# Walking a nanobody through sixteen mutants against an acylphosphatase

The target is acylphosphatase from Roseibium sp.

Target sequence: MSEITTVHVVVEGRVQGVGYRGWCADAAVERRLSGWVRNLKSGAVEAIFSGPSDTVSDMLEHLWRGPAFARVRAVKPTPSDKVLTGEFEIRESA

Starting nanobody, with residues numbered sequentially along the chain: QVQLQESGGGLVQPGGSLRLSCAASGLTISGSYMSWYRQAPGKERELVATTNDDGSYTQYADSVKGRFTISRDNAKNTVSLQMNSLKPEDTAVYYCNLFDLRPGSAREYWGQGTQVTVSS

Predicted starting complex, target first:
Amino acid sequence: MSEITTVHVVVEGRVQGVGYRGWCADAAVERRLSGWVRNLKSGAVEAIFSGPSDTVSDMLEHLWRGPAFARVRAVKPTPSDKVLTGEFEIRESA
Amino acid sequence: QVQLQESGGGLVQPGGSLRLSCAASGLTISGSYMSWYRQAPGKERELVATTNDDGSYTQYADSVKGRFTISRDNAKNTVSLQMNSLKPEDTAVYYCNLFDLRPGSAREYWGQGTQVTVSS
Repeated sequence: MSEITTVHVVVEGRVQGVGYRGWCADAAVERRLSGWVRNLKSGAVEAIFSGPSDTVSDMLEHLWRGPAFARVRAVKPTPSDKVLTGEFEIRESA
Repeated sequence: QVQLQESGGGLVQPGGSLRLSCAASGLTISGSYMSWYRQAPGKERELVATTNDDGSYTQYADSVKGRFTISRDNAKNTVSLQMNSLKPEDTAVYYCNLFDLRPGSAREYWGQGTQVTVSS
């Protein structure tokens, strides 16, 4: 079993009100990643992904695409020492 | 000790070009995302460009698309930013960032920055 890597990410751009969280959750579930995604009051989308390092890397690249009406301006990862398990969630806005 | 050292900044007229370079020591950059950020006085630092571990994937901020190109040379342990058609709004300190996705633990490293000034 590959070691688990966790990455916190902030996605900026036209990313709220365009289905980004659902699209993100579907992509994470397809990759069998754990973690969560939510909207921030700033207009950004915040997420955490836990999984094998190669899979997390692929997810970070994928986040730039977004659903059809999204316009991603930045994907800003930071490291996290948390280990999340279980199903990927959409969390309440913060 | 991991260090990132930027070079290639300077003063250039609008429409001109510069090439920034970032040399890493203490860690090979293969296996890491490399990015360029910039910060203008009084503004928040912003992402300019990013590339994945082998250079097969690149992305740019909208404000620089078509003008800037990020590239990496894993053999020389460097990442570069070619900046063409420079505008006064590109004036900033440019920072090299390394995001290391090692199995079990991620790490982030920053350079000290290089000044780019675009002025008539």

Every structure and every change in binding described here comes from a structure prediction model; nothing was measured in the lab.

1. E108G replaces a CDR3 glutamate of the binder with glycine. This mutant is predicted to bind much more weakly than the starting design, which therefore remains the best design so far. In that design, the side chain of Glu108 lies against the target's Pro79. With Gly108, the model no longer settles on a confident pose, so there are no new contacts to interpret. One likely reason is that glycine has no side chain with which to cover the proline.

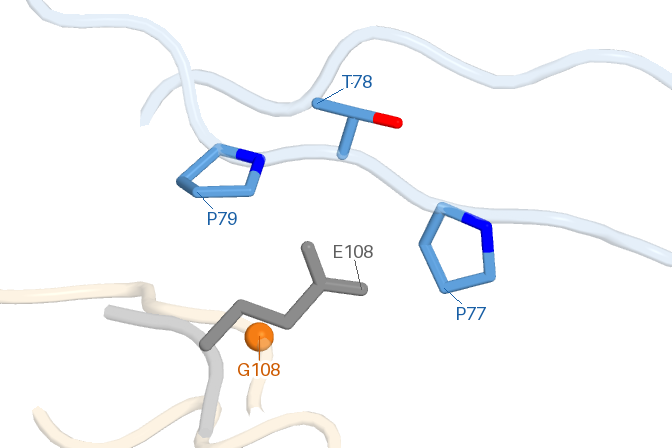
Close-up of E108G near target residues Pro77, Thr78 and Pro79, with the old side chain in gray, the new one in orange and the target's residues in blue. In every panel, a dashed line is a polar contact in that particular model; the discussion ignores those that don't recur across predictions.

2. G104R puts a long, positively charged side chain where CDR3 of the binder has none. The substitution is disfavored by the calculation, and the best design so far is unchanged. Gly104 uses its backbone to hydrogen-bond with Glu3 and Thr5 of the target, so what matters here is the close approach of the chain itself. The arginine mutant gives no pose the model trusts. Its bulk probably makes that approach harder, even with an acidic residue, Glu3, close by.

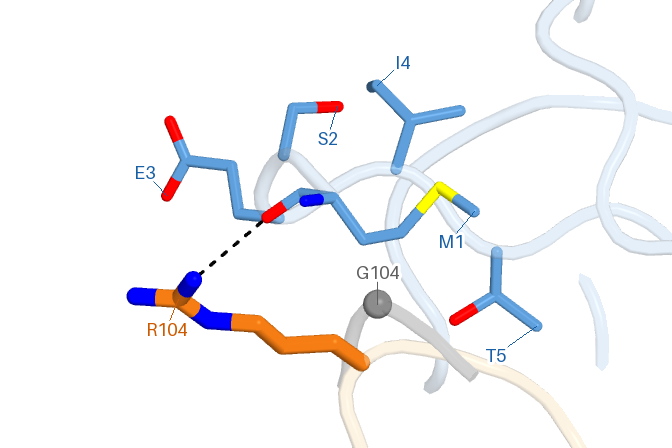
Close-up of G104R beside target residues Met1, Ser2, Glu3, Ile4 and Thr5.

3. A106I enlarges a small CDR3 side chain of the binder into a branched, greasy one. The calculation strongly disfavors it, and the mutant is set aside. Ala106 sits against Pro79 of the target, a hydrophobic neighbor that might seem to welcome more hydrophobic surface. Yet the model finds no reliable pose for Ile106. Size is the plausible problem: a spot that suits alanine may have no space for isoleucine.

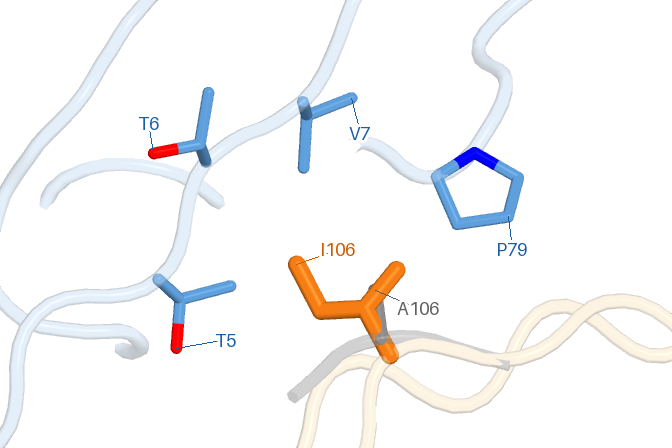
Close-up of A106I, with the mutant laid onto the earlier design's pose, near target residues Thr5, Thr6, Val7 and Pro79.

4. N52H exchanges one polar CDR2 side chain of the binder for another, asparagine for histidine. The mutant is predicted to bind far more tightly, and it becomes the best design so far. Asn52 both hydrogen-bonds with the target's Glu61 and rests against it; His52 keeps the hydrogen bond but not the packing. Elsewhere, the binder's Tyr37 now packs on Lys76 of the target. Histidine can carry a positive charge, which may suit an acidic partner such as Glu61, though the contacts alone do not account for so large a gain.

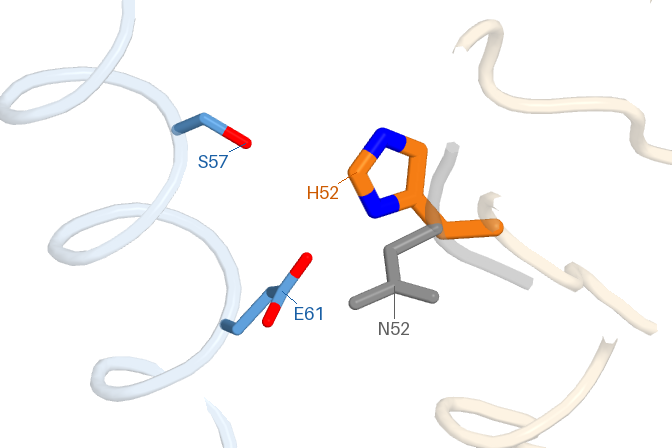
Close-up of N52H beside target residues Ser57 and Glu61.

5. Q59E, L101F and R102K are made together, one in CDR2 of the binder and two in CDR3. The triple mutant is predicted to bind much more weakly, so the N52H design stays in place. Before the change, Gln59 packs on the target's Trp64, Leu101 packs on Ser57, and Arg102 hydrogen-bonds with Thr5 through its backbone. Afterward, none of the three has a trustworthy placement. Phe101 is bulkier than leucine, while the other two substitutions are similar in size to the originals, but this mutant cannot show which one does the damage.

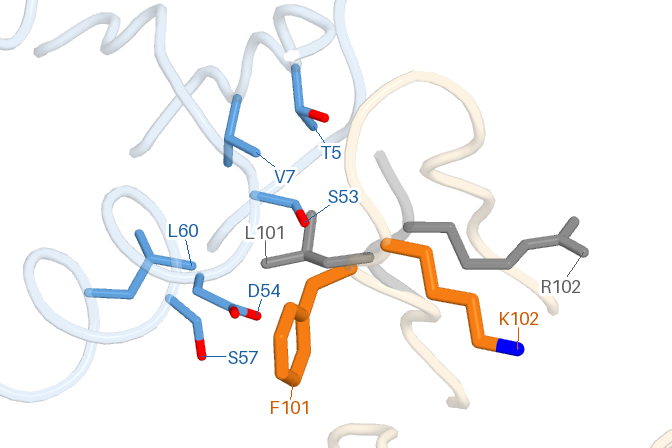
Close-up of L101F and R102K, with the mutant laid onto the earlier design's pose, near target residues Thr5, Val7, Ser53, Asp54, Ser57 and Leu60.

6. Y33W trades one large aromatic residue for another in CDR1 of the binder. The substitution is predicted to be harmless, with binding about the same, and the best design so far is kept. Tyr33 hydrogen-bonds with Ser57, including its backbone, and with Glu61, which it also packs against. Trp33 keeps a hydrogen bond to Ser57 and packs on Leu60 and Glu61. Nearby, His52 gains a hydrogen bond to Ser57 and Leu101 gains packing on Val7, while Tyr57 loses a hydrogen bond to Trp64. An aromatic ring that can also hydrogen-bond seems to be what this position uses.

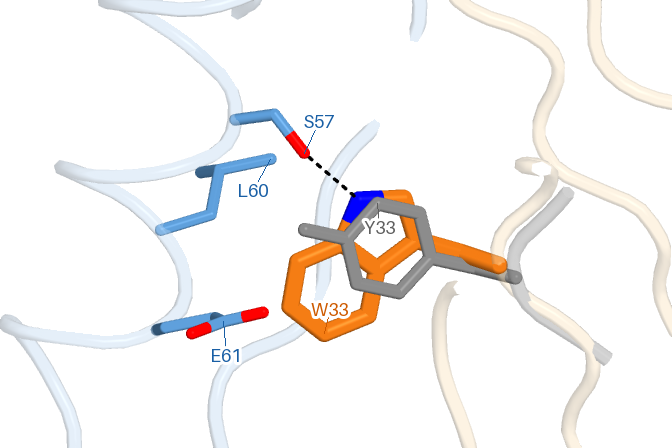
Close-up of Y33W beside target residues Ser57, Leu60 and Glu61.

7. Y57W, F99Y and S105R alter one CDR2 position and two CDR3 positions of the binder. Together they are predicted to be very harmful, and the mutant is not carried forward. The nanobody lands on the target in a different pose. Trp57 now packs on Val18 and Gly19 rather than Glu61 and Trp64, and Tyr99 meets Trp23, His62 and Arg65 instead of Val7 and the stretch from Pro77 to Pro79. Arg105 forms a salt bridge with Glu61, where Ser105 had a backbone hydrogen bond to Thr5. One attractive new charge pair evidently does not make up for a lost arrangement, but the blame cannot be divided among the three.

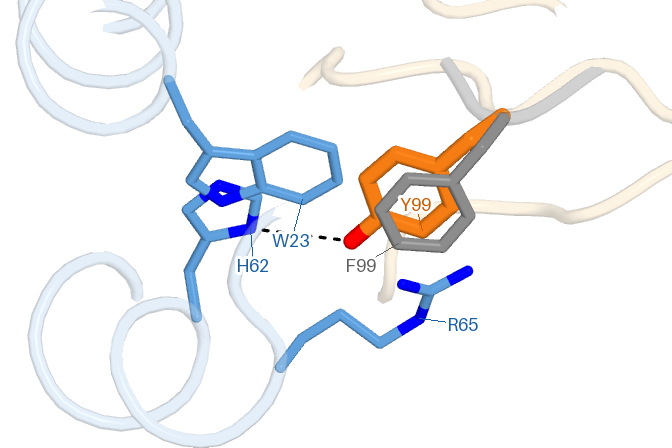
Close-up of F99Y, with the old binder laid onto the new pose, near target residues Trp23, His62 and Arg65.

8. Y33T, L101H and P103Q shrink the CDR1 aromatic of the binder and make two CDR3 side chains more polar. The calculation strongly disfavors the combination, leaving the best design so far as it was. Again the pose changes. Thr33 hydrogen-bonds with the backbone of Pro77, His101 packs on Leu60 and Pro77 while its backbone bonds to Ser57, and Gln103 makes only slight contact with Ser57 and Glu61. In the earlier pose, Pro103 packs on Glu3. Threonine cannot replace tyrosine's ring, which may contribute, but the trial does not separate the three changes.

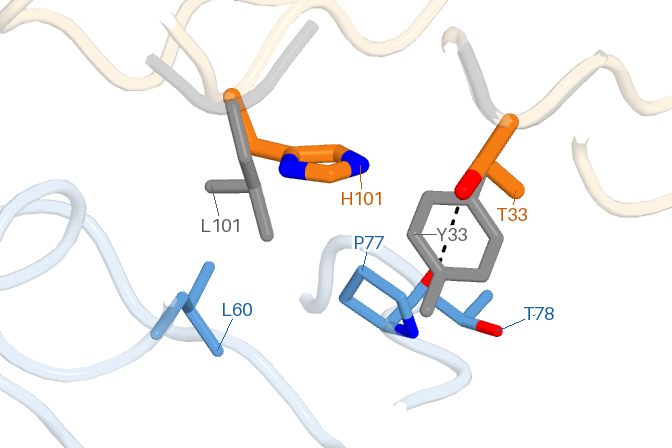
Close-up of Y33T and L101H, with the old binder laid onto the new pose, near target residues Leu60, Pro77 and Thr78.

9. F99E swaps a CDR3 aromatic of the binder for an acid. On its own, this change is predicted to weaken binding greatly, and it is dropped. Phe99 packs on Val7, Pro77, Thr78 and Pro79, a largely hydrophobic patch of the target. With Glu99, the model has no confident answer for how the two proteins meet. A negative charge is a poor match for greasy surroundings, which probably explains the result.

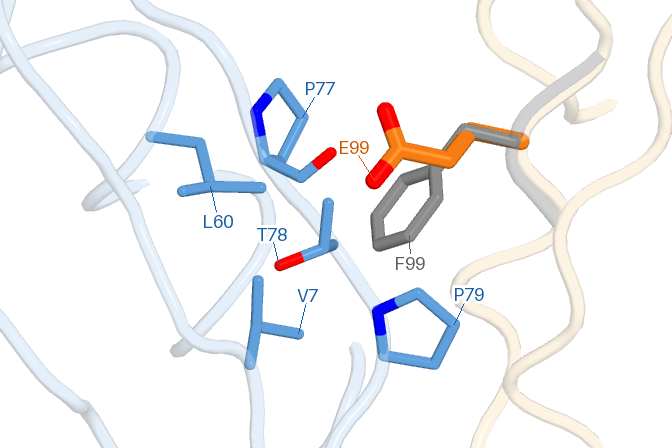
Close-up of F99E, with the mutant laid onto the earlier design's pose, near target residues Val7, Leu60, Pro77, Thr78 and Pro79.

10. Y33R places a positive charge at the binder's CDR1 position, close to the target's Glu61. Even so, the mutant is predicted to bind much more weakly, and the best design so far stands. Tyr33 combines packing on Glu61 with hydrogen bonds to Ser57 and Glu61; for Arg33, no dependable pose emerges. Opposite charges alone do not seem to be enough here, perhaps because arginine lacks the aromatic ring that tyrosine and tryptophan share.

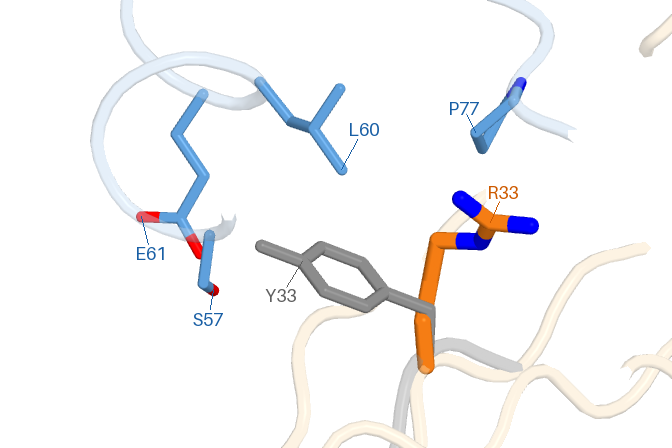
Close-up of Y33R, with the mutant laid onto the earlier design's pose, near target residues Ser57, Leu60, Glu61 and Pro77.

11. Y33P, F99R and R102L change one CDR1 and two CDR3 residues of the binder at once. Binding is predicted to be far weaker, so nothing is carried over. The set removes the aromatic ring at 33, puts a charge where Phe99 meets its hydrophobic patch, and changes Arg102, whose backbone bonds to Thr5. The model cannot place any of the new residues with confidence. The charge at 99 is an obvious suspect, but the other two changes could matter just as much.

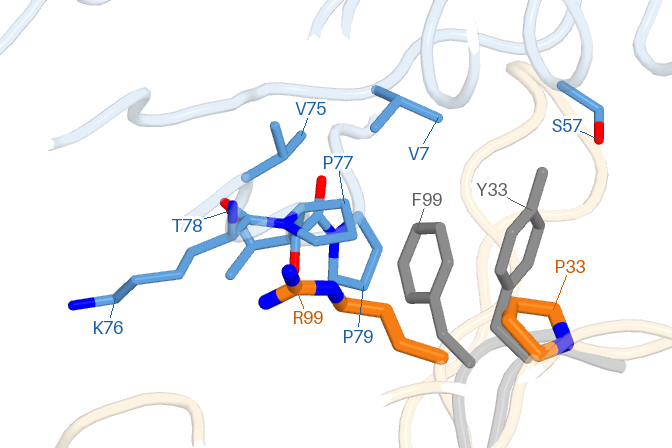
Close-up of Y33P and F99R, with the mutant laid onto the earlier design's pose, near target residues Val7, Ser57, Val75, Lys76, Pro77, Thr78 and Pro79.

12. Y57R, Q59Y and A106H affect two CDR2 residues and one CDR3 residue of the binder. This mutant too is strongly disfavored by the calculation, and the N52H design remains the reference. There, Tyr57 packs on Glu61 and Trp64 and hydrogen-bonds with Trp64, Gln59 also covers Trp64, and Ala106 touches Pro79. The new pose is too uncertain to read. Histidine is much larger than alanine, so crowding at 106 is a reasonable guess, but not an isolated effect.

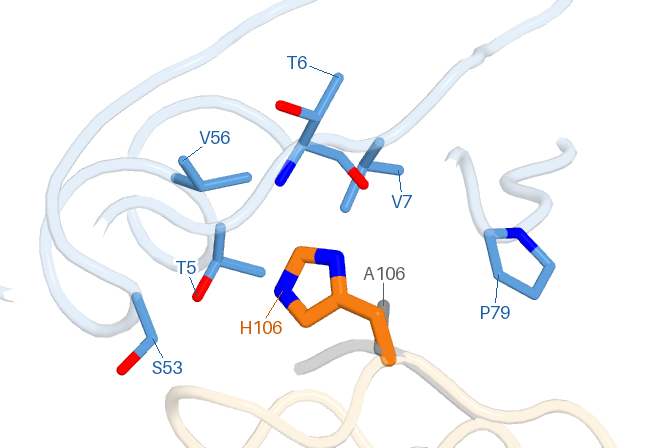
Close-up of A106H, with the mutant laid onto the earlier design's pose, near target residues Thr5, Thr6, Val7, Ser53, Val56 and Pro79.

13. Y57F, Q59E and S105G remove a hydroxyl in CDR2 of the binder, add a negative charge beside it, and strip a CDR3 side chain down to glycine. The triple mutant is predicted to bind more tightly, and it becomes the best design so far. Phe57 still packs on Glu61 and Trp64 but gives up the hydrogen bond to Trp64. Glu59 still packs on Trp64, and Gly105 keeps the backbone hydrogen bond to Thr5. Leu101 also gains packing on Val56. The old contacts mostly survive, but they do not reveal which substitution helps.

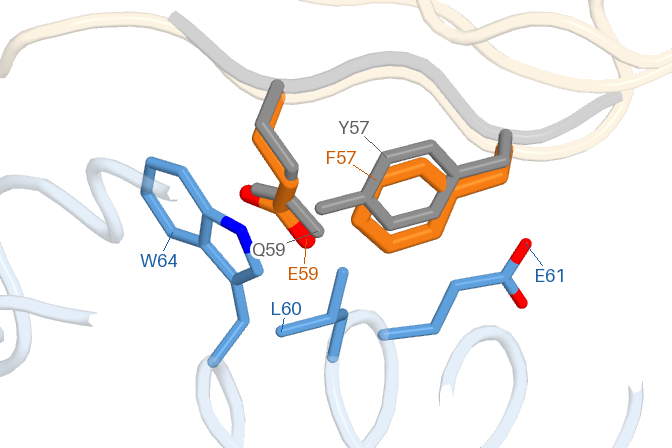
Close-up of Y57F and Q59E beside target residues Leu60, Glu61 and Trp64.

14. L101W, P103L and R107H are all in CDR3 of the binder. The combination is predicted to be very harmful, and the best design so far is retained. Leu101 now packs on Val7, Val56 and Ser57, whereas Pro103 and Arg107 touch the target only lightly, at Glu3, Ser53 and Thr5 and at Pro79 respectively. No convincing pose is found for the mutant. Tryptophan may be too large for leucine's place, though the other two changes cannot be cleared.

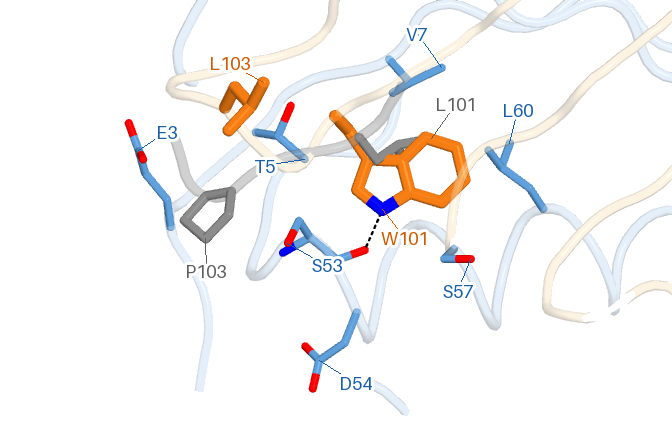
Close-up of L101W and P103L near target residues Glu3, Thr5, Val7, Ser53, Asp54, Ser57 and Leu60.

15. H52Q, E59D and G104A are three modest-looking changes, two in CDR2 of the binder and one in CDR3. Their combination is nevertheless predicted to bind much more weakly, and it is rejected. Gln52 hydrogen-bonds with Ser57 instead of Glu61, Asp59 still packs on Trp64, and Ala104 loses its backbone hydrogen bond to Thr5, keeping only a light touch on Glu3. Tyr33 moves as well, giving up Ser57 and Glu61 for Trp64 and Pro77. Several contacts shift together, so no single cause stands out.

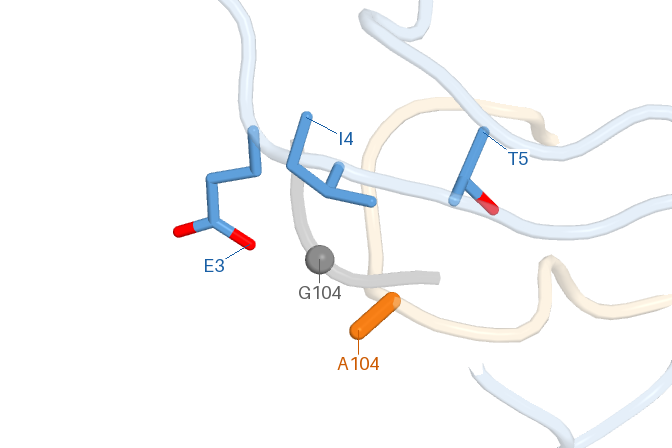
Close-up of G104A beside target residues Glu3, Ile4 and Thr5.

16. Y33G, F99L and L101Q cut back three binder side chains that face the target, one in CDR1 and two in CDR3. The calculation strongly disfavors this mutant, and the best design so far does not change. The pose is different: Gly33 only grazes Pro77 and Thr78, Leu99 keeps just Pro77 from its former patch, and Gln101 packs on Leu60, Val75 and Pro77 and hydrogen-bonds with Glu61. Losing both aromatic rings may loosen the original arrangement, although the part played by each change stays unknown.

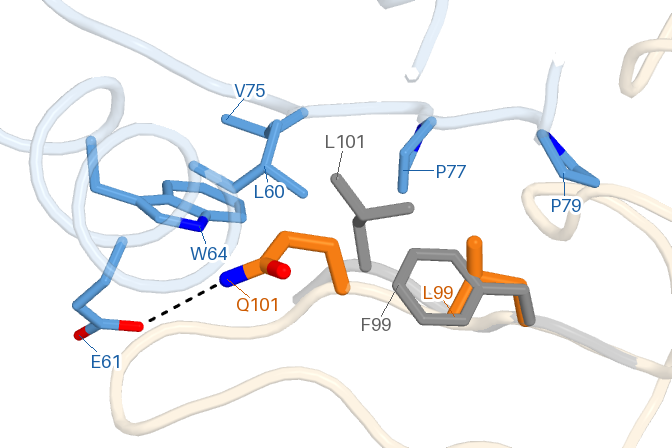
Close-up of F99L and L101Q, with the old binder laid onto the new pose, near target residues Leu60, Glu61, Trp64, Val75, Pro77 and Pro79.

The overall best is the mutant from paragraph 13, which carries N52H, Y57F, Q59E and S105G and is predicted to bind far more tightly than the starting design.

Final sequence: QVQLQESGGGLVQPGGSLRLSCAASGLTISGSYMSWYRQAPGKERELVATTHDDGSFTEYADSVKGRFTISRDNAKNTVSLQMNSLKPEDTAVYYCNLFDLRPGGAREYWGQGTQVTVSS

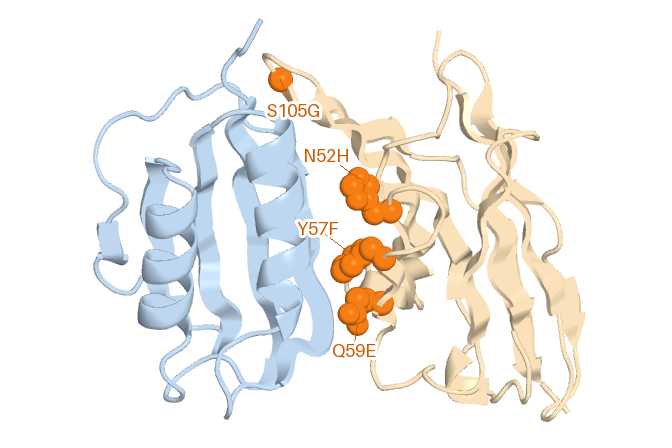
The whole final complex, with the target in pale blue, the binder in pale orange and the side chains that differ from the start shown as orange spheres.

What does this target want from a binder? The predictions favor an aromatic residue at 33, facing Ser57, Leu60 and Glu61: tyrosine and tryptophan serve about equally well, arginine alone does not, and threonine, proline and glycine appear only in failing combinations. At 99, they favor phenylalanine against Val7 and Pro77 to Pro79. Glutamate there is harmful by itself, and no combination that replaces this phenylalanine does well.

Histidine at 52, opposite Glu61, is the clearest single gain. Around Trp64, phenylalanine at 57 and glutamate at 59 belong to the favored set, but their separate effects are unknown; glutamate at 59 also appears in a failing one. Leucine at 101 is best left alone on present evidence, since every combination that changes it is disfavored.

Near Thr5 and Pro79, CDR3 seems to need small residues. Glycine at 104 and alanine at 106 should not be replaced with bulky side chains, and glycine at 105 is at least compatible with the best result. Glutamate at 108 is worth keeping over glycine. The salt bridge between the binder's Asp62 and the target's Arg71 is present throughout the best design, but no mutant tests it. The broader lesson is to protect the hydrophobic and close backbone contacts first, and to add charge only where the target offers a suitable partner and the existing fit survives.